# Side-chain changes in a minibinder for a BamD-like protein

The target was an outer membrane lipoprotein BamD-like domain-containing protein from Sorangium cellulosum, possibly a single domain of it.

Target sequence: MEARRQGQPRRAIERLDRLLGRYPDSPLAEIARVERLRAIGMLGDKDRTAAEARRYLKDYPRGFGHEEATSASRAGGARP

Starting minibinder, 79 residues: SDLLEGMPPSMKLLVPLVEKFLKGKSSISVDEGKEFVDEIIEIEMNVFPDEAILDNLEKVKKALNEDLDKVKKREEEKQ

The site was mostly helical. Target L16, L19, Y23, L28 and I31 formed a hydrophobic surface, joined by charged R15, R22, E35 and R38 and by nonpolar M42 and F64. The binder met it with helices 1 and 2 and nearby loops. All structures and binding effects here were computed rather than measured, and they may be mistaken.

Each candidate was built from the best design so far, called the reference, and compared with it. All changes were in the binder.

## 1. L17->F, E35->A, V47->R

Predicted affinity for the L17->F, E35->A and V47->R candidate went down sharply. In the reference, binder L17 lay against target L28, binder E35 bonded with target R22 and Y23, and binder V47 grazed target Q8, P9, A12 and M42. The candidate could not be placed reliably on the target, leaving the cause unclear.

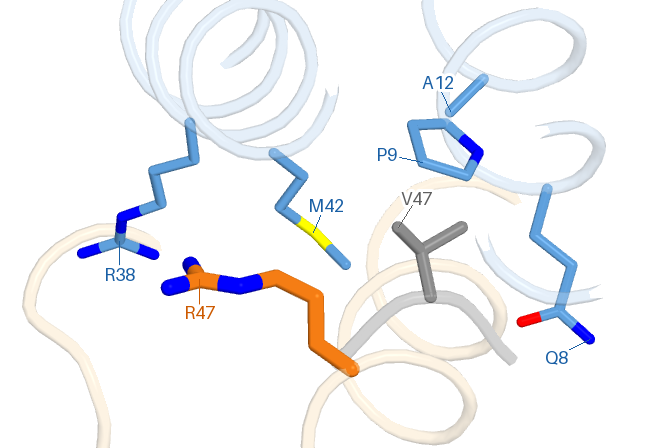
V47->R with target Q8, P9, A12, R38 and M42; the old side chain is gray, the new one orange and the target residues blue. Here and below, any dashes link polar atoms that lie close in one sampled model; the text goes by what most predictions agree on, which may be fewer bonds.

## 2. L17->P, I28->T, E39->D

With L17->P, I28->T and E39->D, computed affinity diminished greatly versus the reference. Binder positions 17 and 28 both let go of target L28, with P17 meeting target I31 and F64 instead. The shorter D39 kept the salt bridge to target R15. Binder P8, P9 and S10 also lost contacts, suggesting that proline, which lacks a backbone hydrogen-bond donor, may have distorted helix 1.

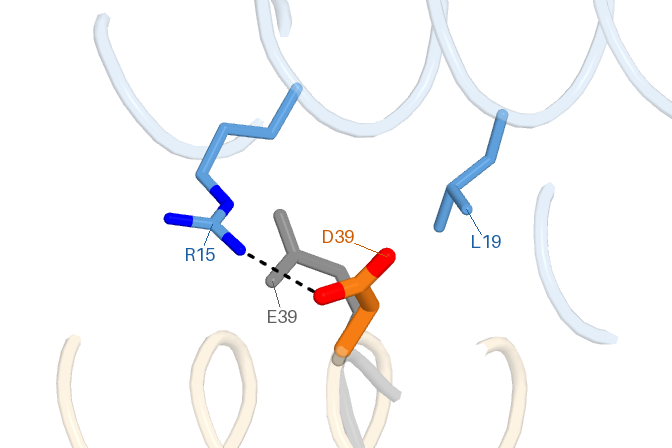
E39->D with target R15 and L19.

## 3. P8->H, F36->Y, I40->T

Modelled binding after P8->H, F36->Y and I40->T was far worse than that of the reference. Binder P8 had rested on target R38, while F36 and I40 in binder helix 2 shared target L19 and I31. No dependable complex emerged. Two new hydroxyl groups may have been costly to bury on that nonpolar surface, though the histidine could also have contributed.

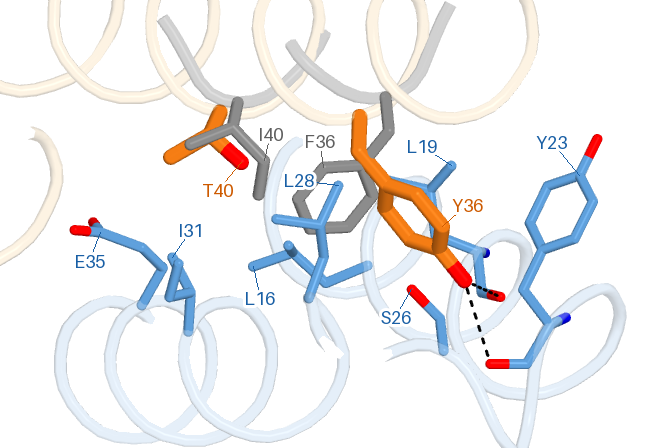
F36->Y and I40->T with target L19, Y23, L28, I31 and E35.

## 4. P9->S, L13->E, V71->A

P9->S, L13->E and V71->A together yielded a binder predicted to be tighter. At the start of helix 1, binder P9 had leaned on target F64, whereas serine offered a hydrogen bond to target E68. Binder E13 kept leucine's contact with target F64 but not I31. Position 71, in helix 3, had no lasting contact with the target.

Elsewhere, binder S10 gained a hydrogen bond to target R38, binder F21 reached target P27, and binder L17 shifted from target L28 to I31, while binder I28 and F36 lost some packing. Helix 1 may have settled more favorably, but no single change could be credited. All three were carried forward in the new reference.

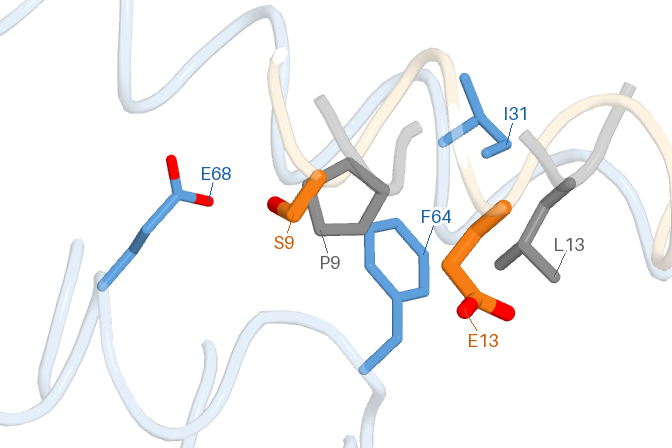
P9->S and L13->E with target I31, F64 and E68.

## 5. L17->F, E42->D, V47->R

With the reference as the baseline, L17->F, E42->D and V47->R lowered predicted affinity greatly. Binder F17 lay on target P27 and L28 instead of I31, and D42 preserved the salt bridge to target R15. In helix 2, binder V47 had touched target M42. Arginine reached further, pairing with target E35 but approaching the positive target R38, which lost its contact with binder P8. Disturbing this charged patch plausibly cost more than the new salt bridge returned.

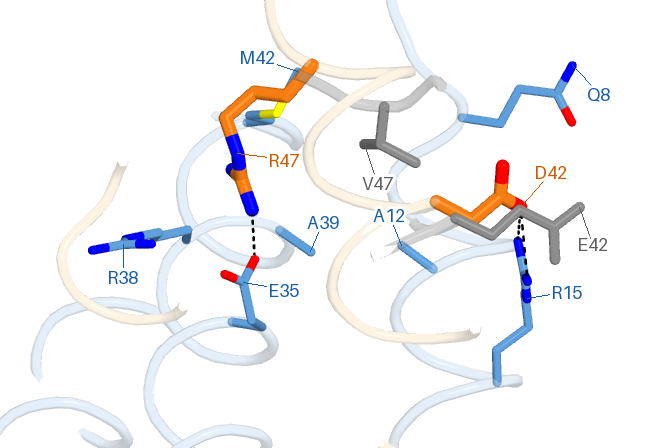
V47->R and E42->D with target R15, E35, R38 and M42.

## 6. L17->F, E35->A, N46->D

After L17->F, E35->A and N46->D, the reference's computed affinity was roughly retained. Binder F17 spread from target I31 onto E30 and F64 as well. Alanine gave up the bonds to target R22 and Y23, while binder D46 formed a salt bridge with target R15, where asparagine had only brushed target Q8. Gains and losses may have cancelled, and the changes were not kept.

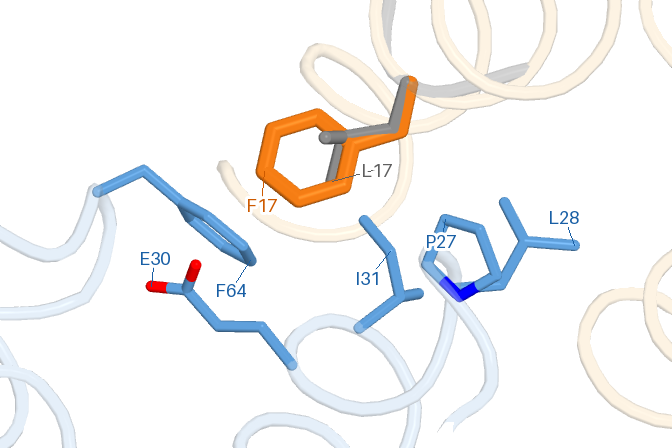
L17->F with target P27, L28, E30, I31 and F64.

## 7. E13->Y, G33->P

Predicted binding after E13->Y and G33->P was better than that of the reference. Binder Y13 covered target I31 as well as F64, and an aromatic ring plausibly suited that nonpolar pair. Position 33, early in helix 2, only skimmed target L28 before and after, so any benefit from proline may have come through a stiffer backbone. Its neighbor E32 gained a hydrogen bond to target S26, and binder L17 returned from target I31 to L28. The two changes were not separated, and both entered the new reference.

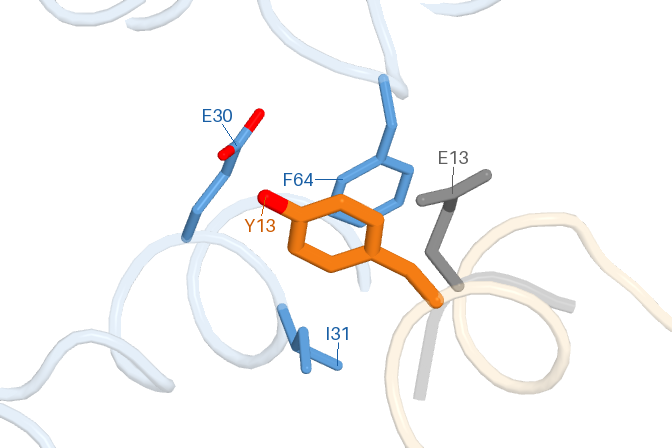
E13->Y with target E30, I31 and F64.

## 8. L17->F, D38->N, V47->R

L17->F, D38->N and V47->R yielded a binder predicted to be looser. Binder F17 added target P27 to its L28 contact, and position 38 had no steady partner either way. Binder R47 exchanged valine's contact with target Q8 for packing on target R38 and M42 and a salt bridge to target E35. Binder P8 and F48 both lost target R38, consistent with crowding and repulsion from the new arginine.

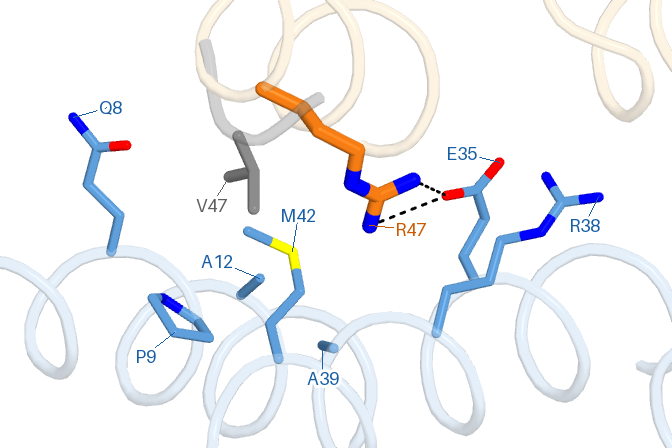
V47->R with target Q8, E35, R38 and M42.

## 9. D38->N, V47->R

Relative to the reference, D38->N and V47->R lowered modelled affinity steeply. Binder N38 stayed out of the interface, making R47 the likelier cause. It again paired with target E35 close to target R38, while binder P8 lost that arginine and binder S9 and S10 lost target F64. Candidate 8 differed only by having F17 and fell less, so phenylalanine appeared to soften the loss in this setting.

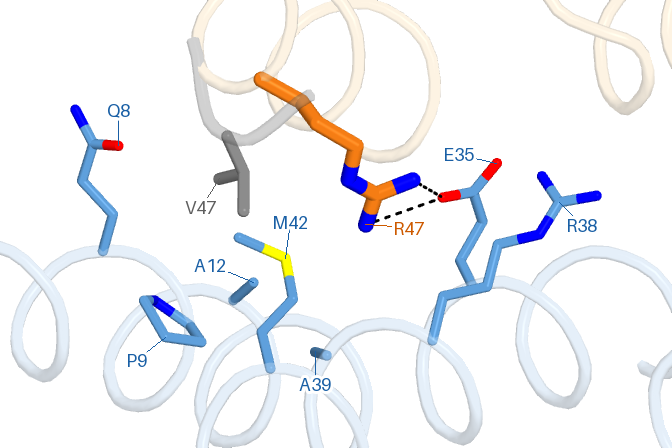
V47->R with target Q8, A12, E35 and R38.

## 10. L17->Y, P33->N, F48->W

Predicted affinity for the L17->Y, P33->N and F48->W candidate went down. In the loop after helix 2, W48 retained phenylalanine's contacts with target R38, A39 and M42 and added target E35. Binder Y17 added target P27, and N33 hardly met target L28, much like proline. These contacts did not readily explain the decline, although binder P8 lost target R38. The bulkier rings or the loss of proline's rigidity may have mattered.

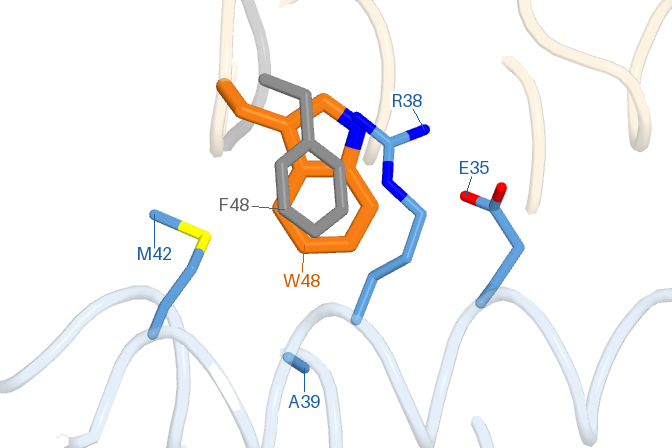
F48->W with target E35, R38, A39 and M42.

## 11. E35->A, V47->R

With E35->A and V47->R, computed affinity fell far below that of the reference. Alanine removed the binder's salt bridge to target R22 and hydrogen bond to target Y23. Binder R47 left target Q8 for target E35 and M42, and binder F48 came away from target R38, A39 and M42. Since E35->A had been tolerated in candidate 6, albeit in different company, displacement of F48 by arginine seemed the stronger explanation.

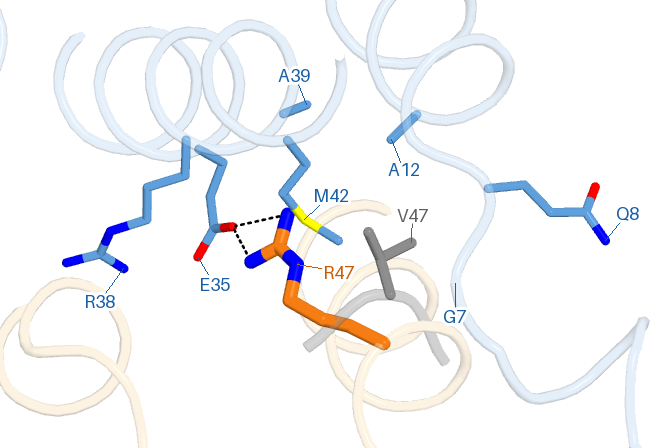
V47->R with target Q8, E35, R38, A39 and M42.

## 12. L17->F, I28->V, E42->D

Modelled binding after L17->F, I28->V and E42->D was on par with the reference. Binder F17 touched target P27 in addition to L28, and loop position 28 had no steady contact in either form. Binder D42 made a salt bridge with target R15, which glutamate had only grazed, but binder E39 lost its packing on that arginine. The added contacts brought no evident net benefit, and the reference stood.

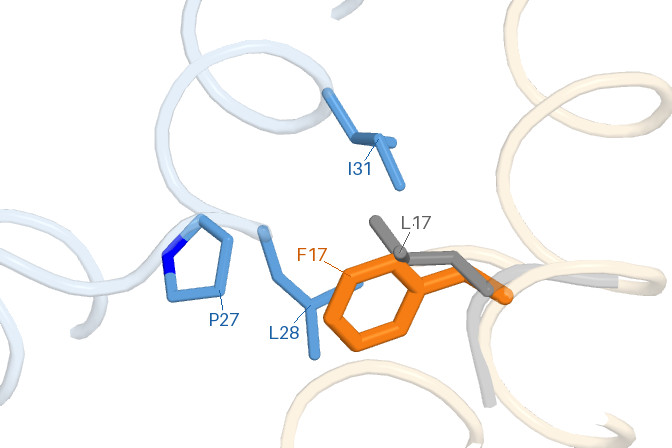
L17->F with target P27, L28 and I31.

## 13. Y13->E, L17->F, D50->S

Y13->E, L17->F and D50->S yielded a binder predicted to be about equivalent to the reference. Binder E13 lay against target I31 and F64 as tyrosine had, presumably through its methylene groups. Binder F17 again added target P27, and loop position 50 remained outside the interface. Tyrosine thus seemed dispensable here, a caution against crediting it alone for candidate 7. These changes were not kept.

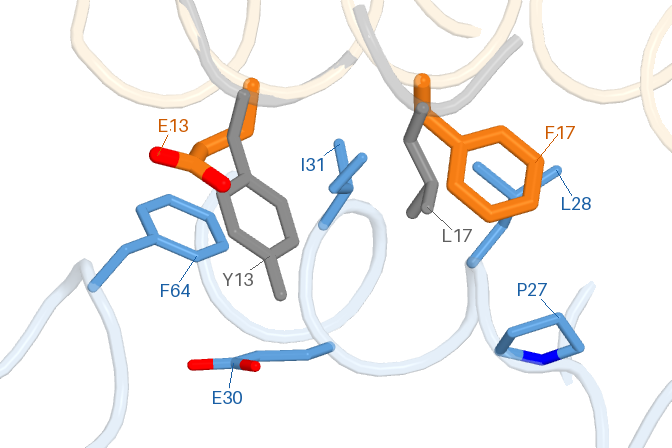
Y13->E and L17->F with target P27, L28, E30, I31 and F64.

## 14. E44->K, F48->Y

Against the reference, E44->K and F48->Y lowered predicted affinity by a wide margin. Binder E44 had formed a salt bridge with target R38 while lying near the like-charged target E35. Lysine reversed this, pairing with the glutamate and facing the arginine. Binder Y48 hydrogen-bonded to target E35 and kept target M42 but lost R38 and A39. Binder P8 also lost target R38, so the new polar bonds were probably a poor trade for the contacts around that residue.

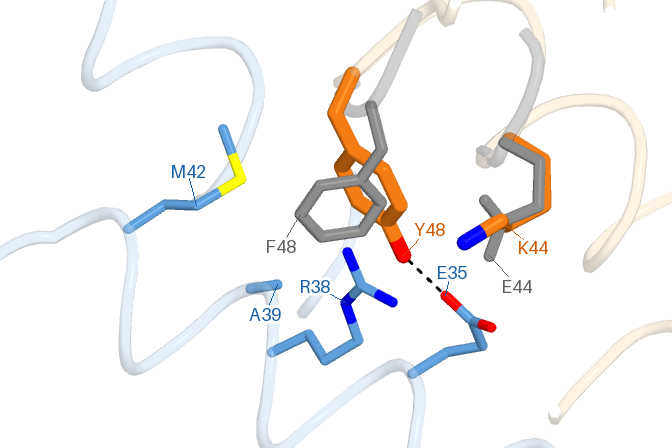
F48->Y and E44->K with target E35, R38, A39 and M42.

## 15. L17->I, F36->T, I43->F

Predicted affinity for the L17->I, F36->T and I43->F candidate dropped sharply. Binder F36 had nestled among target L19, Y23, S26, L28 and A29, with binder I43 on target A12 and L16 and binder L17 on target L28. The new complex was too uncertain to interpret. Threonine may have underfilled the ring's space, or phenylalanine may have been too large at position 43.

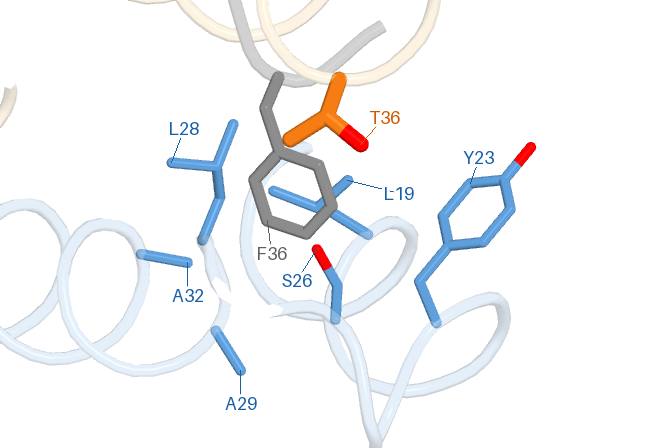
F36->T with target L19, Y23, S26, L28 and A29.

## 16. E32->D, F48->M

With E32->D and F48->M, computed affinity diminished greatly versus the reference. The shorter binder D32 lost the hydrogen bond to target S26 and scarcely reached target Y23. Flexible M48 held none of the ring's contacts with target R38, A39 and M42. Contacts were thus lost at both ends of helix 2, and either loss could have driven the result.

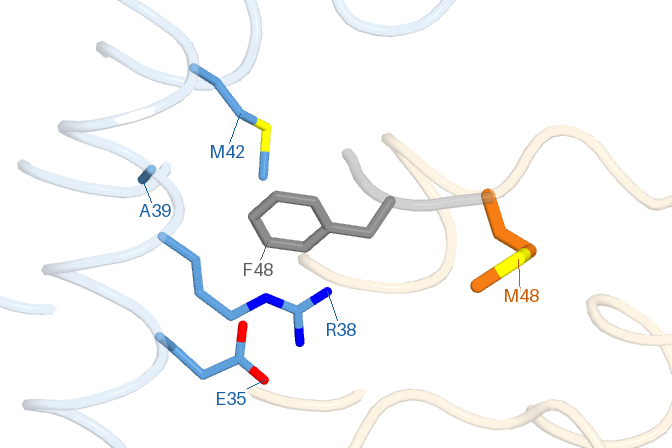
F48->M with target E35, R38, A39 and M42.

## 17. Y13->F, L17->I, F36->D

Modelled binding after Y13->F, L17->I and F36->D was far worse than that of the reference. No trustworthy placement was obtained. The helix 1 changes were fairly conservative, at positions that had met target I31, F64 and L28. Aspartate was the likeliest cause, since it put a small charged group where binder F36 had covered a largely hydrophobic surface.

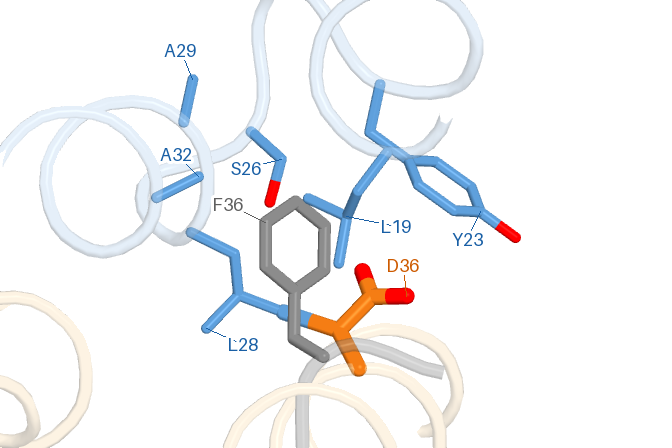
F36->D with target L19, Y23, L28, A29 and A32.

## The best design and what the target wants

Candidate 7 was the best overall, with better predicted binding than the start and a confidently modelled interface. Its net changes were P9->S, L13->Y, G33->P and V71->A.

Final sequence: SDLLEGMPSSMKYLVPLVEKFLKGKSSISVDEPKEFVDEIIEIEMNVFPDEAILDNLEKVKKALNEDLDKAKKREEEKQ

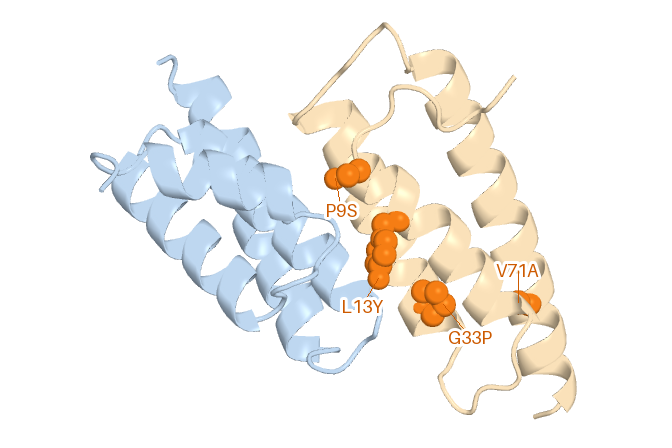
The final complex, with the target pale blue, the binder pale orange and side chains that differ from the start as orange spheres.

The predictions favored a hydrophobic face on binder helix 2, with F36 against target L19, Y23 and L28, supported by binder I40 and I43. Around it they favored binder glutamates: E32 for target S26, E35 for target R22 and Y23, E39 for target R15, and E44 for target R38, although binder E35 was once replaced without net cost. Phenylalanine at binder position 48 suited target R38, A39 and M42, with the small, neutral V47 beside it.

Along helix 1, they favored small polar S9 and S10 near target F64 and E35, and side chains at 13, 14 and 17 able to pack on target F64, I31 and L28. Position 13 accepted tyrosine or glutamate, and position 17 leucine or phenylalanine. Every candidate seen to lose the contact between binder P8 and target R38 fared worse.

The predictions disfavored candidates with arginine at binder position 47, lysine at 44, proline at 17, a more polar residue at 36, or tryptophan, tyrosine or methionine at 48. Because changes came in groups, these preferences remained inferences, but a new salt bridge to target E35 never made up for the losses around target R38.